# Reshaping a minibinder against an Anaeromyxobacter NlpC/P60 protein

The surface this minibinder covered was a loop bearing a tryptophan, bordered by arginines, a lysine and a few small nonpolar side chains. It belonged to an NlpC/P60 family protein from Anaeromyxobacter.

Target sequence: MRTPRVASQVSVPRALESAASLLGASAIVLGGADHGDGCDALVRAALAEGGIAVAEGDASALHAAARAGAGVRRGKALPGDLVFLSDRPGGPVEHVGLVERAGADGTVVFLHRTARGVARLHLNASSPWKARTEAGKALNDVLIVGAGRVTTGRLLVGYATPR

Starting binder: MDLSDIEILFKLKVENGDDVYVVIFFKYKGKHYVYQYNENDPSKSGLYKLDKEDVELFKEEFADDFPF

Co-folded model of the target and the binder:
């Protein structure tokens, strides 16, 4: 008799599908539960749907746990990675999102809870001052941080694989 | 590049804790550029040609320091 697939098996695609199902939402409701406030709620709830547990606490706590564990890197983002951003260039971690994919040109697409709801955003740390290529392809989105607008590429702290 | 044609518009040394780098915003032959240099992290260094949207973002960020 073949063993059926275990429902708690790790699945990055399921985590990402769960996060993407919340695009445009202001509340993080998954599995019939409201996961509360904070950008960490999106990431934690979505990864849990994929059988992936992460540390408790906010973006800063998740970053500290990642640094203490497998580490934080500025390159080689993978689907299902955590992406950590600051509120100002060179600042401490204030935001956490979930990497959906990384393109060959170094542009990372990630899911993140913004003030206007869950959004799909672009980040390219190799071209941090530019929003778009000359041809109009997205490189970086712009976040509203404090009193200003800053590209995602200038705010990158790093990536961490949660498992 | 003819260095005499470079018009420096803004130069700032950024010091955020231990993260120290230089940003130079300049104009050359009608185009705007940013040069960023961080000796301790080459991935944070580069020369970037700015489109109109990028220039507006730069000016917004540094408006309180330098009226453009």
């Amino acid at each position: 008799m073949r063993t059926p697939r275990v429902a708690s098996q790790v699945s990055v695609p399921r985590a990402l599908e769960s996060a993407a199902s919340l695009l445009g939402a202001s509340a993080i409701v998954l599995g019939g539960a409201d996961h509360g406030d904070g950008c960490d709620a999106l990431v934690r709830a979505a990864l849990a749907e994929g059988g992936i547990a992460v540390a408790e606490g906010d973006a800063s706590a998740l970053h500290a746990a990642a640094r203490a564990g497998a580490g934080v890197r500025r390159g080689k983002a993978l689907p299902g990675d955590l992406v950590f951003l600051s509120d100002r260039p060179g600042g401490p971690v204030e935001h956490v999102g979930l990497v959906e994919r990384a393109g060959a040109d170094g542009t990372v697409v990630f899911l993140h809870r913004t003030a206007r709801g869950v959004a799909r955003l672009h980040l390219n740390a190799s071209s941090p001052w530019k929003a778009r290529t000359e041809a109009g392809k997205a490189l970086n989105d712009v976040l509203i941080v404090g009193a200003g607008r800053v590209t995602t590429g200038r705010l990158l702290v790093g990536y961490a694989t949660p498992r | 590049m003819d260095l005499s044609d470079i018009e420096i518009l803004f130069k700032l040394k950024v010091e955020n804790g231990d993260d120290v780098y230089v940003v130079i915003f300049f104009k050359y032959k009608g185009k705007h550029y940013v040069y960023q240099y961080n000796e301790n992290d080459p991935s944070k260094s580069g020369l970037y040609k700015l489109d109109k949207e990028d220039v507006e973002l730069f000016k917004e960020e540094f408006a309180d320091d330098f009226p453009f």

All structures and outcomes here came from a structure prediction model, and real binding may differ. Each mutant was compared with its parent, the best design up to that point. Swaps were always in the binder, and every residue named below with a number of 67 or higher is the target's.

## V23A, V34G, E60R, E61L

The binder's strand residues V23 and V34 rested against target W129, while E60 and E61, on its helix, formed salt bridges with R149 and R154. Predicted affinity fell sharply, and the model could not place the mutant reliably. Shrinking both valines while removing acids beside arginines probably cost both fit and attraction.

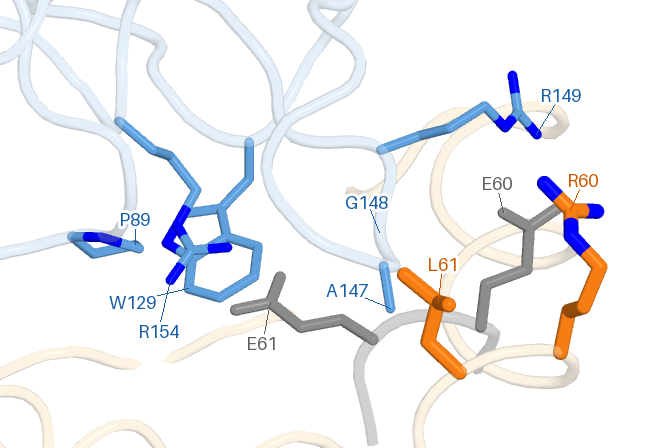
E61L and E60R near target W129, R149 and R154, with old side chains gray, new ones orange and target residues blue. These views use one predicted model apiece and draw its polar contacts as dashes; the text follows the consensus of the predictions, so the two can differ.

## E53V, E60Q

Both helix glutamates paired with arginines, E53 with R132 and E60 with R149. Predicted binding was much weaker, with no dependable pose. Neither replacement is charged, so lost attraction was a plausible cause.

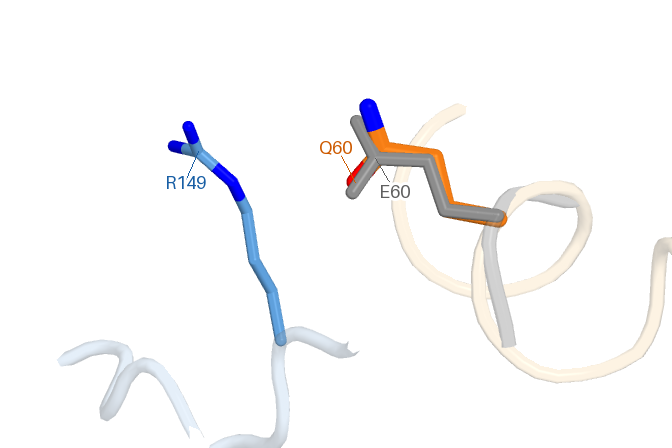
E60Q beside target R149.

## V23Y, S43Q, E53N, L57Q

V23 touched W129, loop residue S43 grazed R74 and A125, E53 paired with R132, and the helix's L57 leaned on V142 and R149. The modelled interaction got far weaker and its geometry uncertain. Tyrosine may have crowded W129, or glutamine suited the leucine's site poorly.

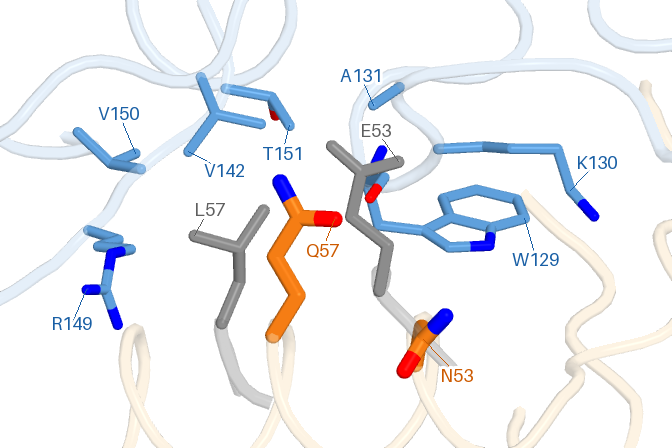
L57Q and E53N near target A131, V142 and R149.

## N16T, V23Q, D51A, E61Q

On the first strand, N16 hydrogen-bonded to R88 and P89's backbone. V23 met W129, loop residue D51 skimmed K130 through E134, and E61 bridged to R154. Predicted affinity was far lower, and no trustworthy complex emerged. A polar group beside W129 and a missing acid were both suspects.

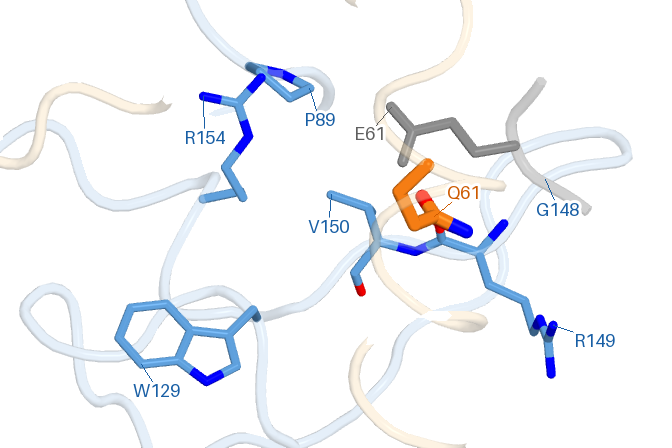
E61Q near target P89, W129 and R154.

## V34L, E60A

V34 sat against W129 and E60 paired with R149. Predicted binding was greatly reduced, leaving the binder's position unresolved. Leucine is still nonpolar, so losing the acid seemed the likelier cause, though neither swap was tested alone.

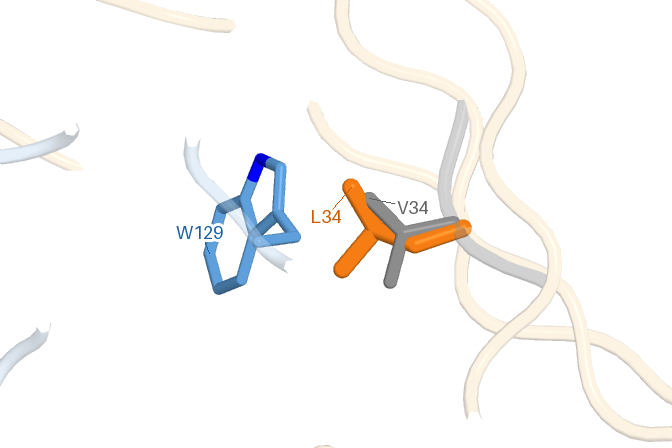
V34L beside target W129.

## K44S, D51S, E53G, L57A

Loop residue K44 lay against the similarly charged R74, D51 skirted the target's loop, E53 paired with R132, and L57 covered V142 and R149. Predicted affinity dropped steeply, without a credible pose. Alanine covers less surface and glycine loosens helices, which may have outweighed any relief from repulsion.

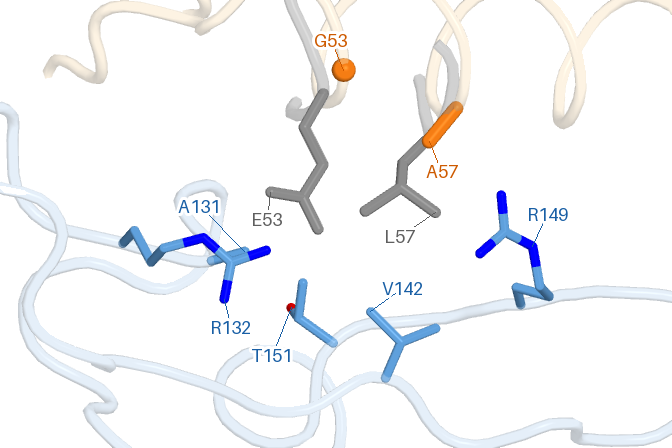
L57A and E53G near target R132, V142 and R149.

## Y21H, E53F, D54S, L57I

Strand residue Y21 brushed P89 and R154. On the helix, E53 paired with R132, D54 held K130 and A131's backbone, and L57 met V142 and R149. The modelled interaction weakened greatly, with no settled arrangement. Stripping acids from this face of the helix may have been responsible.

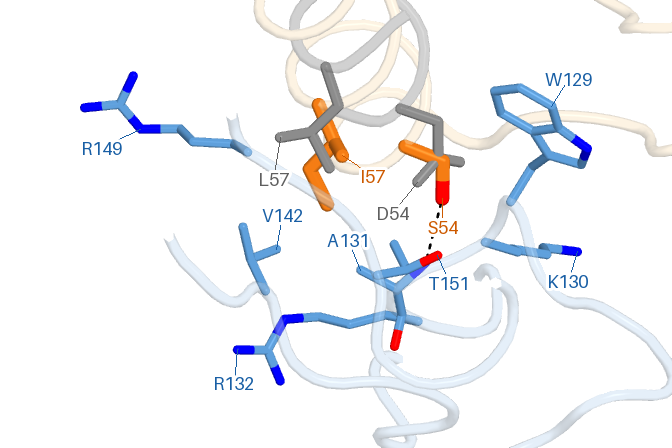
D54S and L57I near target K130, A131, V142 and R149.

## Y21K, S43Y, D54W, L57F

Y21 and S43 made only glancing contacts, whereas D54 engaged K130 and A131, and L57 rested on V142 and R149. Predicted binding was far weaker, and the pose was unreliable. The aromatic rings on the helix may have been too bulky.

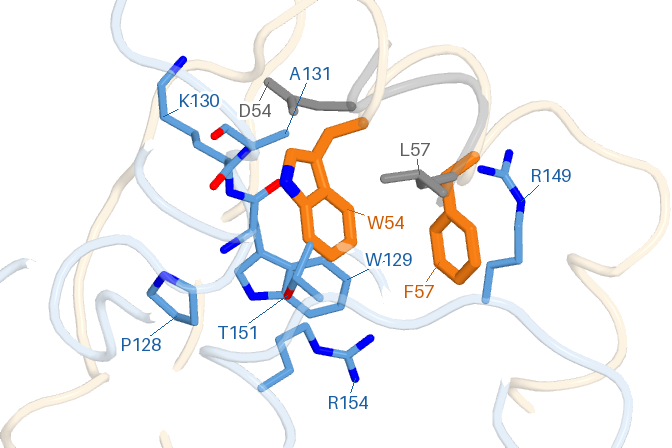
D54W and L57F near target W129, K130 and R149.

## D19Q, S43F

Strand residue D19 just reached G90, and S43 grazed R74 and A125. Predicted affinity fell a long way, and the model found no convincing placement. Such marginal contacts did not explain the loss.

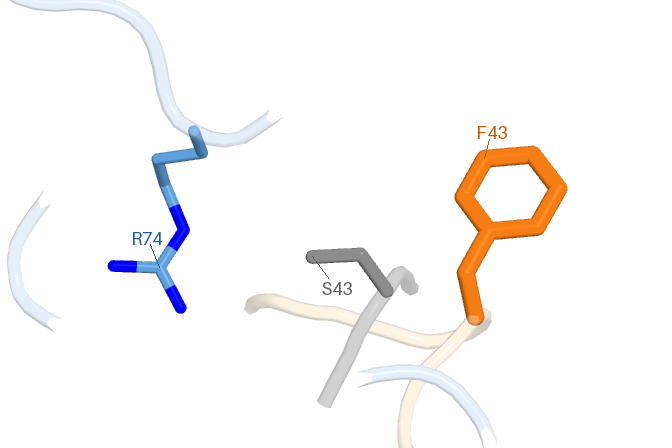
S43F beside target R74.

## N16E, V34L, D51L, E60D

N16 bonded to R88 and P89, V34 touched W129, D51 skimmed the target's loop, and E60 paired with R149. Predicted binding was reduced. E16 bridged to R154, L34 still met W129, L51 touched E134, and D60 kept the R149 pairing. The binder's Q36 and Y48 lost contacts with W129, perhaps accounting for the decline. Still, V34L could evidently keep a pose, adding to the suspicion on E60A earlier.

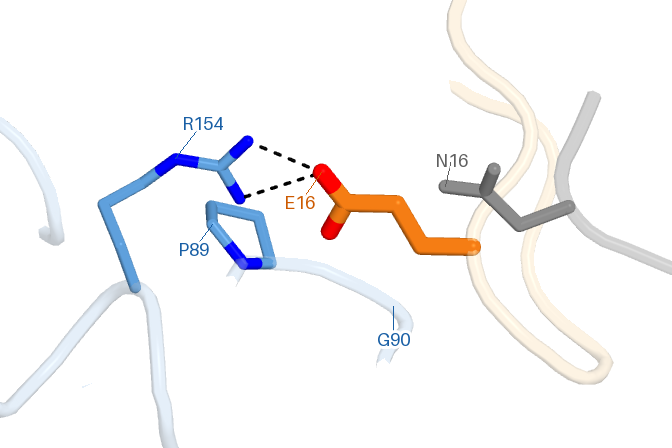
N16E near target P89, G90 and R154.

## N16P, Q36M, D41A, L57F

N16 bonded to R88 and P89, strand residue Q36 hydrogen-bonded to W129, loop residue D41 grazed R74, and L57 met V142 and R149. Predicted affinity was much lower, with the complex poorly defined. Proline may have disrupted the strand, or phenylalanine overfilled the leucine's place.

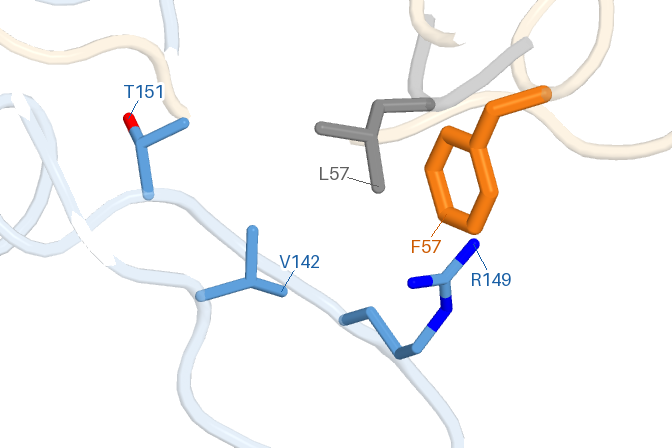
L57F near target V142, R149 and T151.

## K44D, G46S, V55L, F58M

K44 lay against R74 and the helix's F58 against W129, while G46 on a strand and V55 on the helix had no lasting target contact. Predicted affinity rose, and this mutant became the parent. S46 hydrogen-bonded to S126's backbone, D44 and L55 stayed clear of the target, and M58 only brushed W129, which the binder's L12 and F25 now reached. The new bond and the removal of a positive charge beside R74 may both have helped.

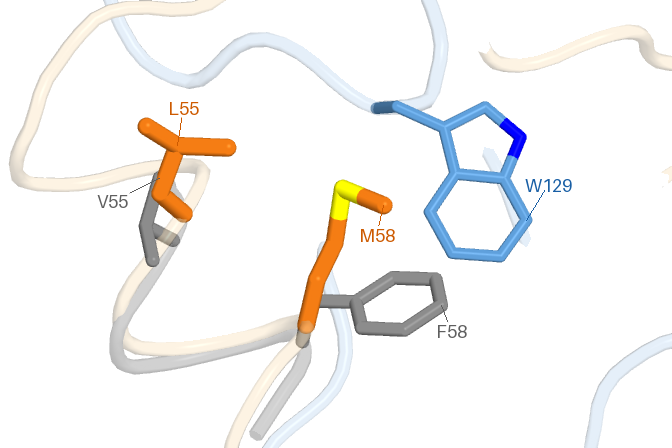
F58M and V55L near target W129.

## D5K, N16M, A63P, F66I

N16 now rested against R74; loop residues D5, A63 and F66 had no persistent target contact. The modelled interaction got stronger, so these swaps were carried forward too. M16 reached W129 and hydrogen-bonded through its backbone to R74, while the binder's D18 gained a salt bridge with R67. As the only swapped residue touching the target, the flexible methionine was a likely but unproven contributor.

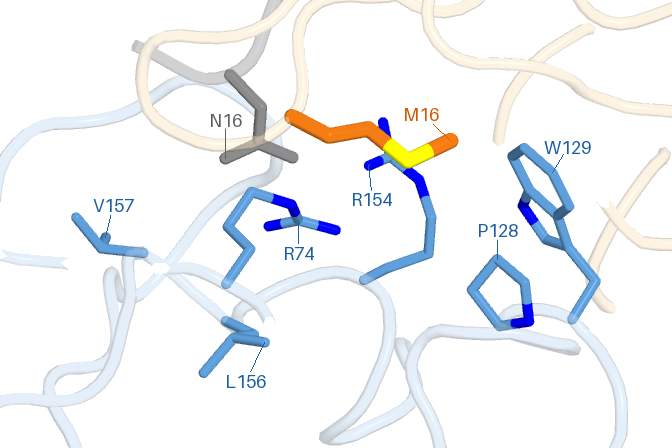
N16M near target R74, P128 and W129.

## K13R, M16F, P42V, D65E

M16 linked R74 and W129, whereas K13, P42 and D65 made no regular contact with the target. Predicted binding was much weaker. F16 lay against R74 and V157 instead of W129, and E53's bridge to R132 disappeared. The rigid ring may have shifted how the binder sat.

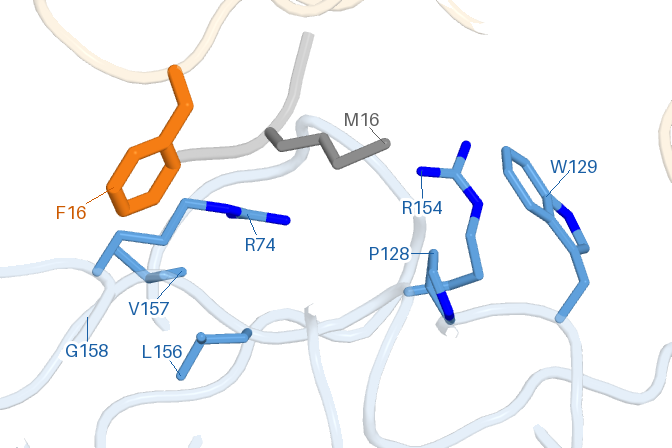
M16F near target R74, W129 and V157.

## S45Q, Y48E

On the same strand, S45 was free of the target and Y48 lay across S127, P128 and K130. Predicted affinity fell heavily. E48 hydrogen-bonded to S127 but left P128, and the S46–S126 and D18–R67 contacts vanished. The tyrosine's broad ring probably suited this loop better than an acid did.

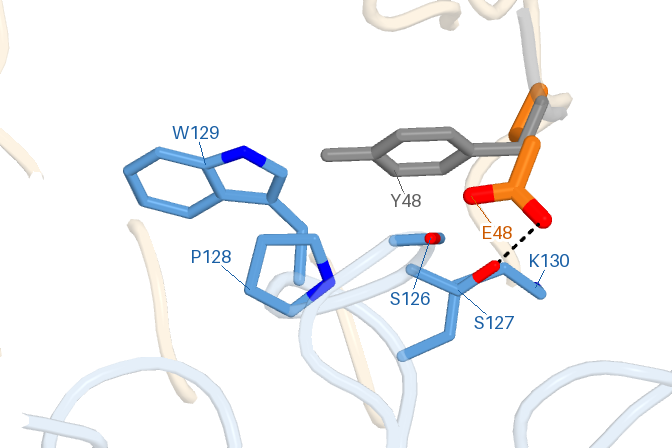
Y48E near target S127, P128 and K130.

## M16E, D18N, L50Y, D51E

M16 touched R74 and W129, and loop residue D18 paired with R67. L50 and D51, in another loop, grazed W129 and K130 respectively. Predicted binding was greatly reduced. E16 turned to R154, N18 let go of R67, Y50 brushed K130, and E51 pressed against the negative E134. Lost attraction and new repulsion probably added up.

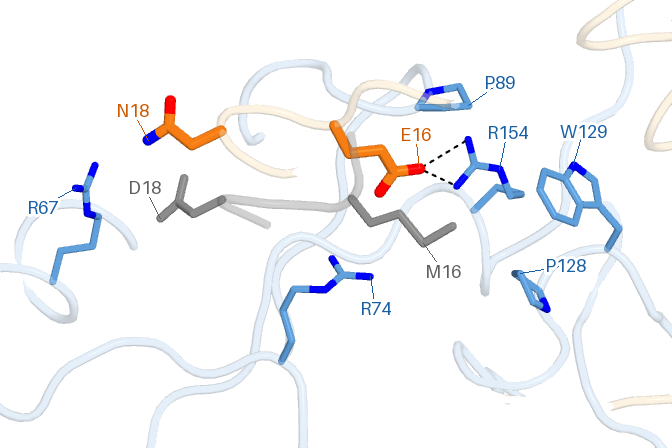
M16E and D18N near target R67, R74, W129 and R154.

## E15D, K49R, L50I, E53D

E15 grazed G90 and R154, and L50 grazed W129. Strand residue K49 bridged to E134 and made a backbone bond to K130, while E53 paired with R132. Predicted binding was essentially unchanged, and the parent stayed. R49 kept the backbone bond, D15 still skimmed G90, and I50 and D53 lost contact. Both salt bridges were gone, suggesting neither was essential.

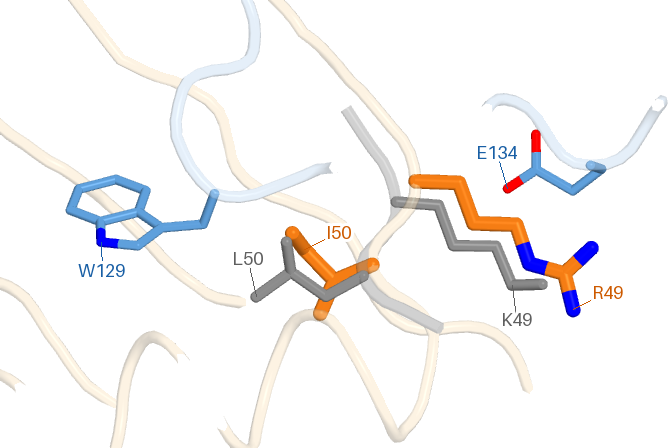
K49R and L50I near target W129 and E134.

## V23Q, L57S

V23 sat against W129, and L57 against V142 and R149. The modelled interaction became far weaker. Q23 hydrogen-bonded to W129, but S57 lost the target, and E61 lost its own bond to W129. The new hydrogen bond apparently could not replace the nonpolar contacts.

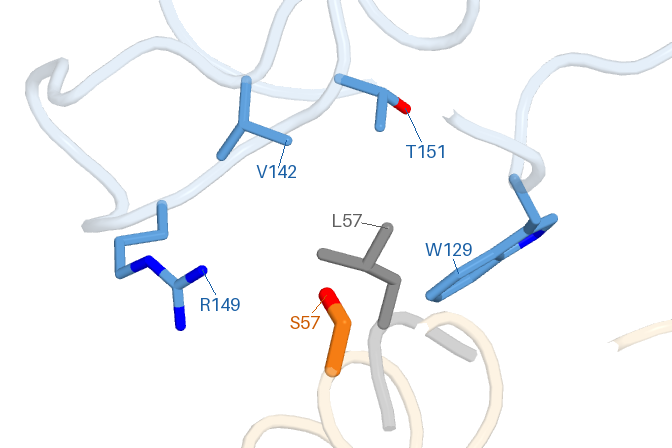
L57S near target V142, R149 and T151.

## D18E, D51L

D18 paired with R67, and D51 lightly touched K130. Predicted affinity was higher, making this the new parent. The longer E18 kept its salt bridge and also lay along R67, while L51 rested on E134; D54 lost its bridge to K130. Extra surface contact and less negative charge near E134 may have helped, although D51L had also appeared in a mutant with reduced predicted binding.

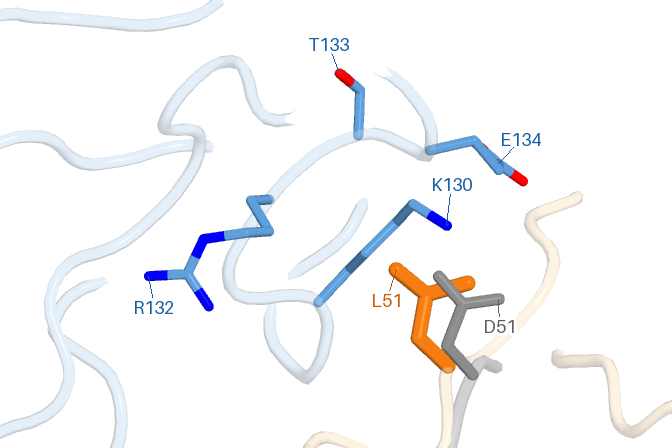
D51L near target K130, R132 and E134.

## The best design

That mutant was the best overall, with a confidently modelled interface and predicted binding far stronger than the start's. It carried D5K, N16M, D18E, K44D, G46S, D51L, V55L, F58M, A63P and F66I.

Final binder: MDLSKIEILFKLKVEMGEDVYVVIFFKYKGKHYVYQYNENDPSDSSLYKLLKEDLELMKEEFPDDIPF

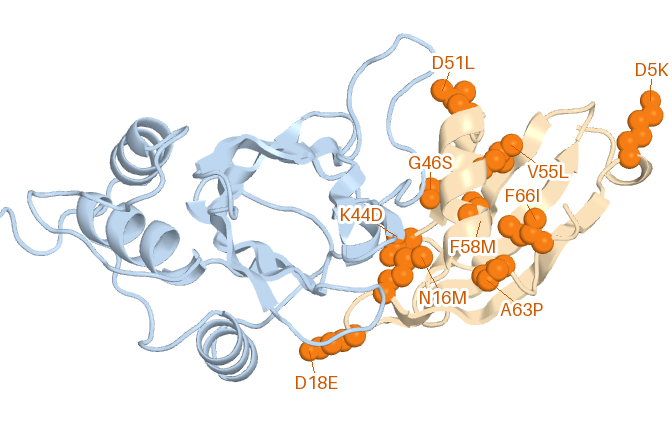
The final complex, with the target pale blue, the binder pale orange and side chains that differ from the start as orange spheres.

## What this target wants

The predictions favor a nonpolar cradle for target W129, built from the binder's M16, V23, L50, M58 and F62. Beside it they favor tyrosine at 48 across P128, serine at 46 bonding to S126's backbone, and leucines at 57 against V142 and R149 and at 51 against E134.

Around that core they favor acids: E18 for R67, E56 and E60 for R149, E61 for R154, and D54 for A131's backbone. The salt bridges from K49 and E53 appeared more dispensable.

Because swaps always came in groups, the warnings are inferences. The predictions argue against replacing V23 or L57, removing the charge at 60 or 61, putting an acid at 16 or 48, or trading M16 for a rigid ring. They also lean against like charges facing each other, whether lysine at 44 beside R74 or glutamate at 51 beside E134.